The starting design is a 126-residue nanobody modelled against a restriction endonuclease from Glycomycetaceae, which it meets through its CDR1 and CDR3 loops. Nothing here has been assayed: every structure and every effect on binding is a model's prediction.

Target sequence: MAMLLGGTALAGWILFRSRGHETRDRTMTAERHDLMRSVDKMNIPAFDAMVGQLLVGLDAKRVKKFGHRKNDLGCNFVVTFTNGKRIIVRAKKDDKTLRRRNGNRHVQILGGEIKARWDCDAGVLITNANLHWMHHAARNEAVAHQLGVLIVDRDRLAEWIDTGIAPVELRPARAALQATSTNSSQ

Starting nanobody, numbered sequentially rather than by an antibody scheme: QVQLVESGGGLVQAGDSLRLSCAASGRSLSRYNVAWFRQAPGKEREFVAAISPRGDSTYYADSVRGRFTISKDNAKNTVNLRMNSLKSEDTAIYYCAAMYSVLGFISFSADDYDYWGQGTQVTVSS

The two are predicted to dock like this:
């Protein structure tokens, strides 16, 4: 049904999600689960392309795909924001390596590469894996935060796809909007 | 886990000054935006001030700009709010809150802050 209306399966799914955005945002826990089951069925190139499309929606001057490396832990993108800040994004589709490692070696490797390999300000690991339900989830988050890595795992990715609204950590603040949004009398 | 504890609240007269402190444990605040929110009885929690992870950017609600100063001491893992020229409308419970920041991007929405203190009461009598 309807996936054929938007062209490719990925493109049709994204268009369907956008059409339903405003009417279902708060009541869509079950629909977000079904959405992520569809993401789970993507092959790696499709998952990487979907992440690339999400990144294009950031307030970004440039999104550049670098792809995979030999023994690669995911697909690499560099995003340059309009304010000149840069992030290295690693799209990693769920597999056993993400769920077996205490301390999350993917986060540690990405963190070590932020400056040294990518000359970036921060790293972002994007995955459809559920890392918050794993043993040591709080420790993994603490390690990521210490290293300057943001984890966008299953629930946060679902919200991003469903709403079209990027994680707040990736949305630049603007001085004029900040001033008006804090005015309680207005 | 980030644990936040506010201190320094109390009863003062209009025109007085107070200094609120927010002490953090569990993680360093050097990777977090820290904000003060306040809530008066019967009102929603409102943004007061925020400071970036390294302390090099500060933001203020219009109602407190020029009177309040937020500062951060990452070595002591604390954030302070110096409140000058207090008014009766500043009476509220003041909350310290933190959100992870990869690029120093701030939020004015309480919903975006993951870690909260229990609050400290500030009462300004006329």
């Amino acid at each position: 049904m309807a996936m054929l209306l938007g062209g490719t399966a990925l493109a049709g799914w994204i268009l369907f999600r956008s059409r339903g955005h405003e009417t279902r945002d708060r009541t869509m826990t079950a629909e977000r689960h079904d959405l992520m089951r569809s993401v789970d069925k993507m092959n790696i190139p499709a998952f990487d392309a979907m992440v690339g499309q999400l990144l294009v929606g950031l307030d970004a001057k440039r999104v550049k795909k670098f792809g995979h490396r030999k023994n690669d832990l995911g697909c690499n993108f560099v995003v340059t924001f309009t304010n000149g800040k840069r992030i290295i994004v690693r799209a990693k589709k769920d597999d056993k390596t993400l769920r077996r490692r205490n301390g999350n070696r993917h986060v540690q490797i990405l963190g070590g590469e932020i400056k040294a390999r990518w000359d970036c300000d921060a790293g972002v690991l994007i995955t459809n894996a559920n890392l918050h339900w794993m043993h040591h989830a709080a420790r993994n988050e603490a390690v990521a935060h210490q290293l300057g890595v943001l984890i966008v795992d299953r629930d946060r990715l679902a919200e991003w796809i469903d709403t079209g609204i990027a994680p707040v950590e990736l949305r630049p603040a603007r001085a004029a909007l900040q001033a008006t949004s804090t005015n309680s009398s207005q | 886990q980030v644990q936040l504890v506010e201190s320094g609240g109390g009863l003062v007269q209009a025109g007085d000054s107070l200094r609120l402190s927010c002490a953090a444990s569990g993680r360093s605040l050097s990777r977090y935006n820290v904000a003060w929110f306040r809530q008066a009885p019967g009102k929603e929690r409102e943004f007061v001030a925020a400071i970036s992870p390294r302390g090099d950017s500060t933001y203020y609600a219009d109602s407190v700009r020029g009177r309040f100063t937020i500062s951060k001491d990452n070595a002591k893992n604390t954030v302070n709010l110096r409140m000058n020229s207090l008014k009766s409308e500043d009476t509220a419970i003041y909350y310290c809150a933190a959100m992870y920041s990869v690029l120093g991007f701030i939020s004015f929405s309480a919903d975006d802050y993951d870690y909260w203190g229990q609050g400290t009461q500030v009462t300004v009598s006329s």

In CDR1, R27, R31 and Y32 face the target helix bearing E141, H145 and Q146. CDR3 reaches from that helix across a largely hydrophobic target surface that includes F81, L150 and the V168–P172 loop.

The first design is M99→L/Y100→L. M99 rests on target V168, while Y100 lies against target H145, V149 and L150 and hydrogen-bonds to the V149 backbone. As a result of these mutations, predicted affinity falls sharply. No reliable pose emerges, possibly because this arrangement needs the tyrosine's hydrogen bond.

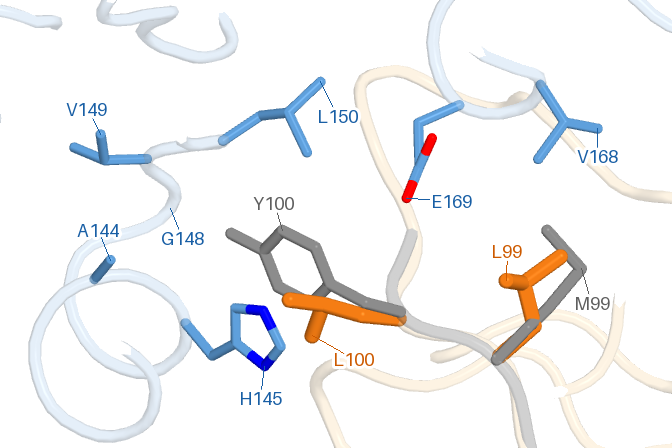
M99→L/Y100→L near target H145, L150 and V168, with old side chains gray, new ones orange and target residues blue. Only one of the repeated predictions is pictured each time, with dashes for its possible hydrogen bonds; the discussion ignores those that don't recur across predictions.

Next comes Y32→S/Y59→L. Y32 hydrogen-bonds to target H145, and Y59, in CDR2, has no lasting contact. Following the change, modelled binding is greatly reduced. The nanobody's placement becomes uncertain, so contacts cannot tell us which mutation is responsible.

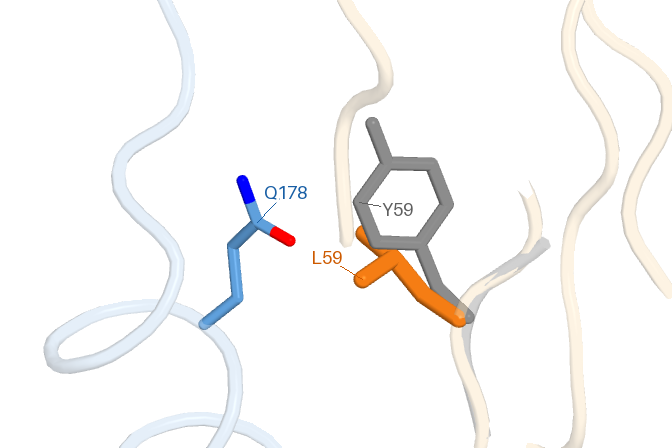
Y59→L near target Q178.

R27→K/Y115→A alters both partners of target E141. R27 forms a salt bridge with it and also touches target A142 and H145, while Y115 in CDR3 supplies a hydrogen bond. The pair may render the nanobody far less potent, the model predicts. No pose is trustworthy. Lysine keeps the charge, so arginine's branched hydrogen-bonding group or the tyrosine may be what is missed.

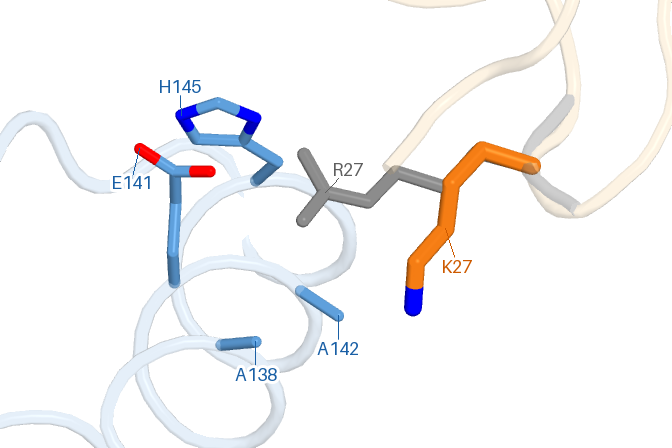
R27→K beside target E141, A142 and H145.

R31→N/Y59→T replaces an arginine that hydrogen-bonds to the backbone of target H145 and Q146, along with the unengaged Y59. According to the structural model, binding decreases steeply. The complex is poorly defined, perhaps because asparagine is too short to reach that backbone.

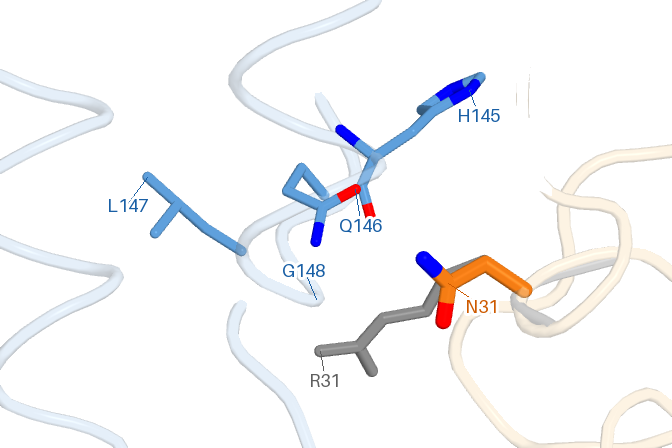
R31→N beside target H145 and Q146.

F105→Y/D114→S, still on the starting sequence, changes CDR3. F105 nestles against target F81, L170, R171 and P172, whereas D114 has no stable partner. Against the target, this variant is predicted to perform better, and it becomes the working design. The pose shifts, and Y105 lies against target V168, R171 and R174, hydrogen-bonding to both arginines. Y100 loses its bond to target V149. The added hydroxyl plausibly suits the loop's polar side, though its effect cannot be separated from that of D114→S.

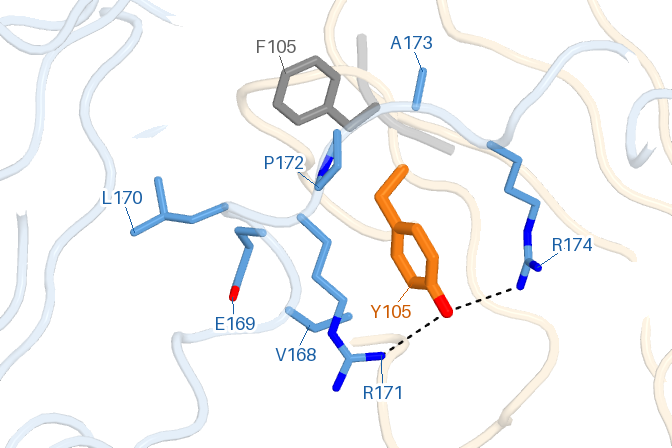
F105→Y among target V168, R171 and R174.

P53→A/Y100→L pairs a CDR2 proline lacking steady contacts with Y100, which now touches target H145 and L150 and bonds to the target's G148 backbone. As a result of the pair, computed affinity drops heavily. L100 keeps the packing but not the bond. In the shifted pose, Y32 loses its bond to target H145 and R54 approaches target K85, where like charges may repel.

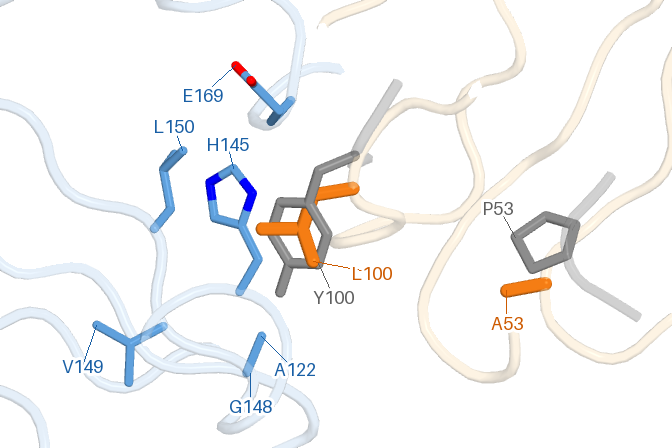
P53→A/Y100→L, with target H145, G148 and L150.

P53→A/M99→L instead combines that proline mutation with a change to the methionine on target V168. Following these mutations, predicted binding is much reduced. There is no dependable pose to explain why.

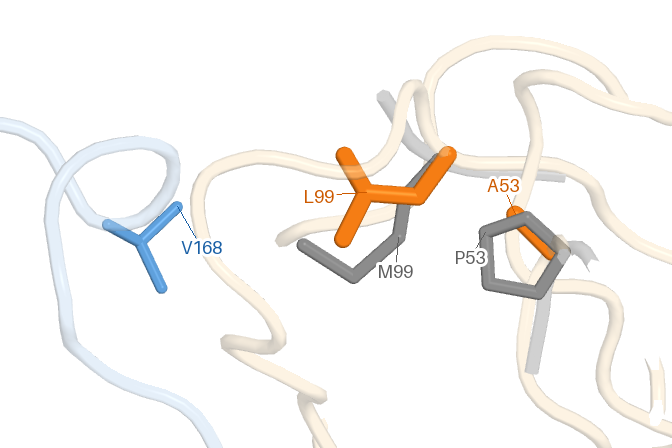
P53→A/M99→L, with target V168.

V102→I/L103→G changes the middle of CDR3. V102 touches target L150, E169 and L170, and L103 sits among target F81, K85 and L170–P172. Both make backbone hydrogen bonds to the target loop. These mutations may render the nanobody far less potent than the working design, by prediction. The model cannot place it securely. Glycine removes a well-packed side chain and loosens the backbone, a likely cost, although isoleucine could also crowd its site.

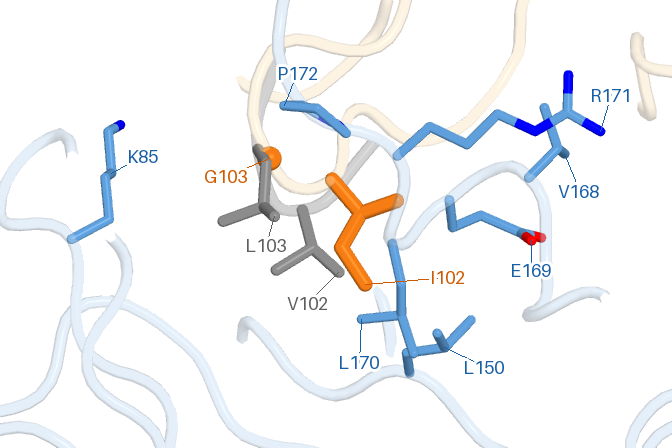
V102→I/L103→G near target K85, L150 and L170.

M99→L/Y100→L now returns, on the background carrying Y105 and S114. M99 still touches target V168, and Y100 target H145, G148 and L150. According to the structural model, the pair increases binding, and it joins the working design. L99 covers target V168 and E169, and L100 target H145 and L150. As the pose adjusts, R27 gains contacts with target A142 and H145, and D112 forms a salt bridge with target R24. The same pair fares badly on the starting sequence, as does each leucine alongside P53→A. This suggests that the leucines depend on the repositioned interface, and perhaps on each other.

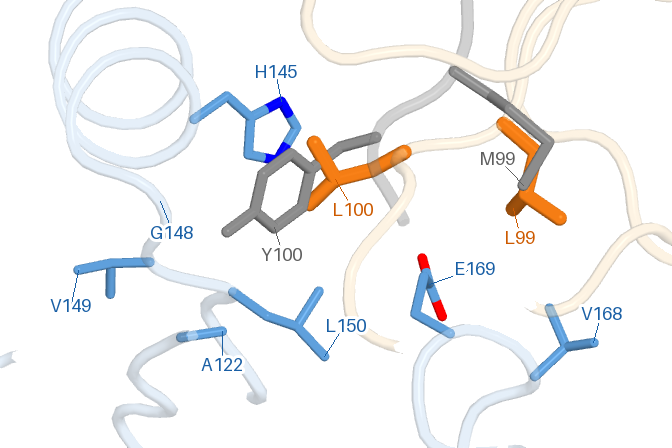
M99→L/Y100→L against target H145, L150, V168 and E169.

In R31→Y/L100→E, the outgoing arginine touches target Q146 and bonds to its backbone, and the leucine lies on target H145 and L150. Against the target, the variant is expected to perform far worse than the working design. No convincing pose results. Burying a charge beside target L150 is probably costly, and losing the arginine may add to it.

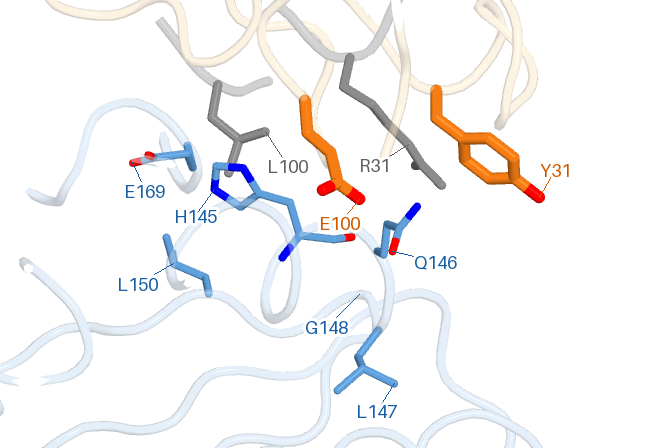
R31→Y/L100→E near target H145, Q146 and L150.

L100→E/D112→E changes the same leucine and lengthens the aspartate that contacts target R24 and V168. As a result, predicted affinity decreases greatly. The binding mode is again unresolved. Suspicion falls on the shared glutamate at position 100, though it is never tested alone.

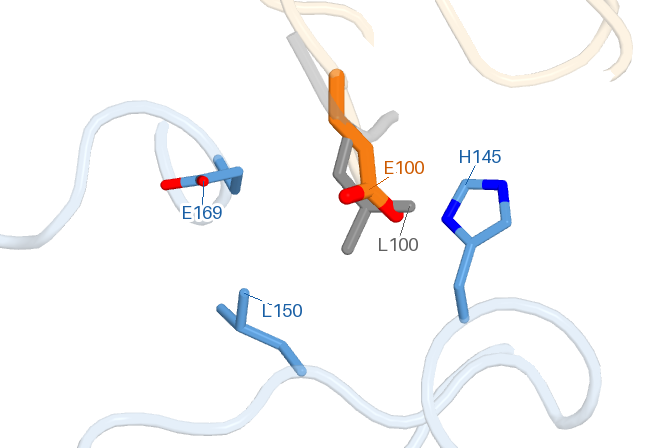
L100→E near target H145, L150 and E169.

Y32→S/Y59→F acts on the tyrosine that leans on and bonds to target H145, and on Y59, now touching target L177 and Q178. Following these mutations, computed binding is strongly reduced. The pose moves, S32 keeps the hydrogen bond without the packing, and F59 has no persistent contact. A hydroxyl alone may therefore be insufficient at position 32, though the loss at 59 could matter too.

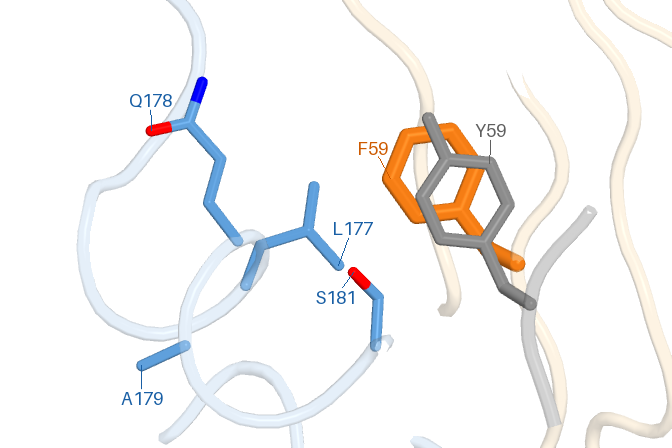
Y59→F near target L177, Q178 and A179.

L103→F/Y105→M replaces the leucine set among target F81, K85, I87 and L170–P172, and the tyrosine that lies along the target's loop and bonds to its R171. In the prediction, this may render the nanobody much less potent. No clear pose is found. Phenylalanine may be too bulky for the leucine's niche, and methionine lacks the tyrosine's hydroxyl.

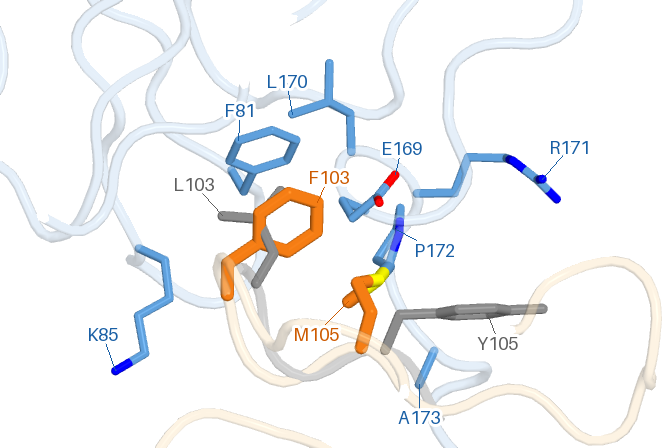
L103→F/Y105→M near target F81, K85 and R171.

P53→A/S109→E alters positions in CDR2 and CDR3 that have no consistent target contact. According to the structural model, it increases binding, and both mutations are carried forward. Neither new residue engages the target steadily. The pose shifts, however, so that target R174 bonds to the I106 backbone and meets F108, while the D112 salt bridge is lost. The benefit seems indirect, and the contacts do not reveal which mutation provides it.

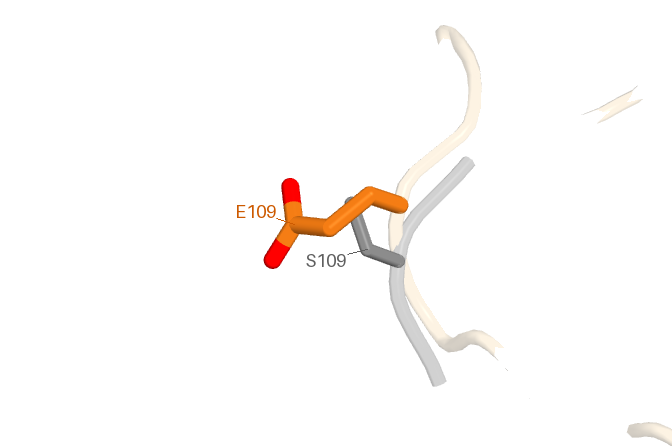
S109→E, with no target residue close enough to draw.

I106→D/F108→W changes those new partners of target R174. Against the target, this variant is predicted to perform far worse than the working design. Its placement is unreliable. An aspartate near an arginine looks attractive, but I106 bonds through its backbone, so the new charge need not point toward it. Either mutation might also distort CDR3.

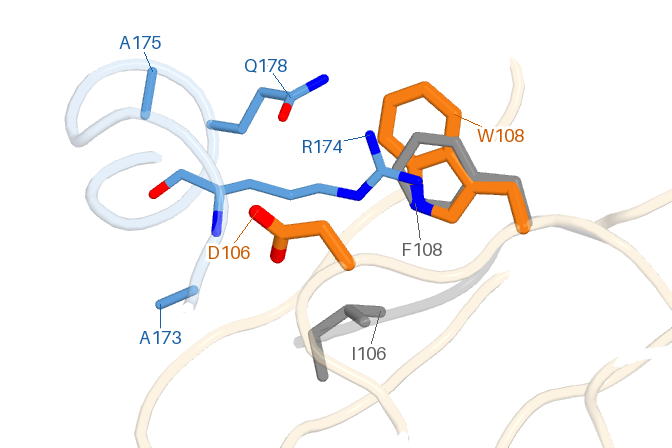
I106→D/F108→W near target A173 and R174.

Y32→R/D112→L replaces the tyrosine on target H145 and the aspartate on target V168. As a result, modelled affinity falls a long way. No credible pose remains. Arginine may fit the histidine less well than an aromatic ring does, or D112 may help shape CDR3.

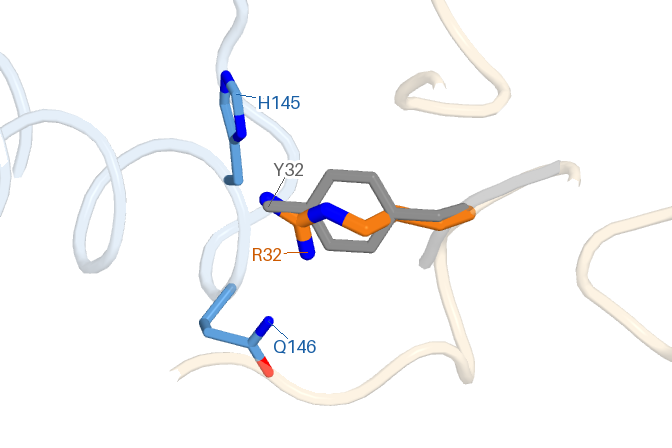
Y32→R beside target H145 and Q146.

The best design overall carries P53→A/M99→L/Y100→L/F105→Y/S109→E/D114→S. It is predicted to bind far better than the start, with a confidently modelled interface.

Final sequence: QVQLVESGGGLVQAGDSLRLSCAASGRSLSRYNVAWFRQAPGKEREFVAAISARGDSTYYADSVRGRFTISKDNAKNTVNLRMNSLKSEDTAIYYCAALLSVLGYISFEADDYSYWGQGTQVTVSS

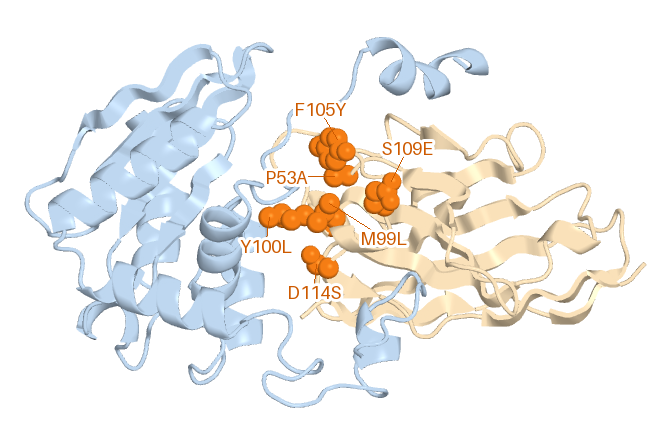
The final complex, with the target pale blue, the nanobody pale orange and the mutated side chains as orange spheres.

For this target, the predictions favor an aliphatic CDR3 core: L99 on target V168 and E169, L100 on target H145 and L150, V102 on target E169, and L103 against target F81, K85 and L170. Beside that core, they favor a hydrogen-bonding aromatic at 105 for target R171 and R174, with F108 and the I106 backbone also holding the latter. Along the target's E141–Q146 helix, they favor keeping the nanobody's long arginines at 27 and 31 and its tyrosines at 32 and 115.

They disfavor designs with an acidic residue at 100, glycine or phenylalanine at 103, or serine or arginine at 32. Because the mutations come in pairs, these single-position preferences are inferences. They also depend on context: the leucines at 99 and 100 are favored only together, and only once Y105 and S114 are in place.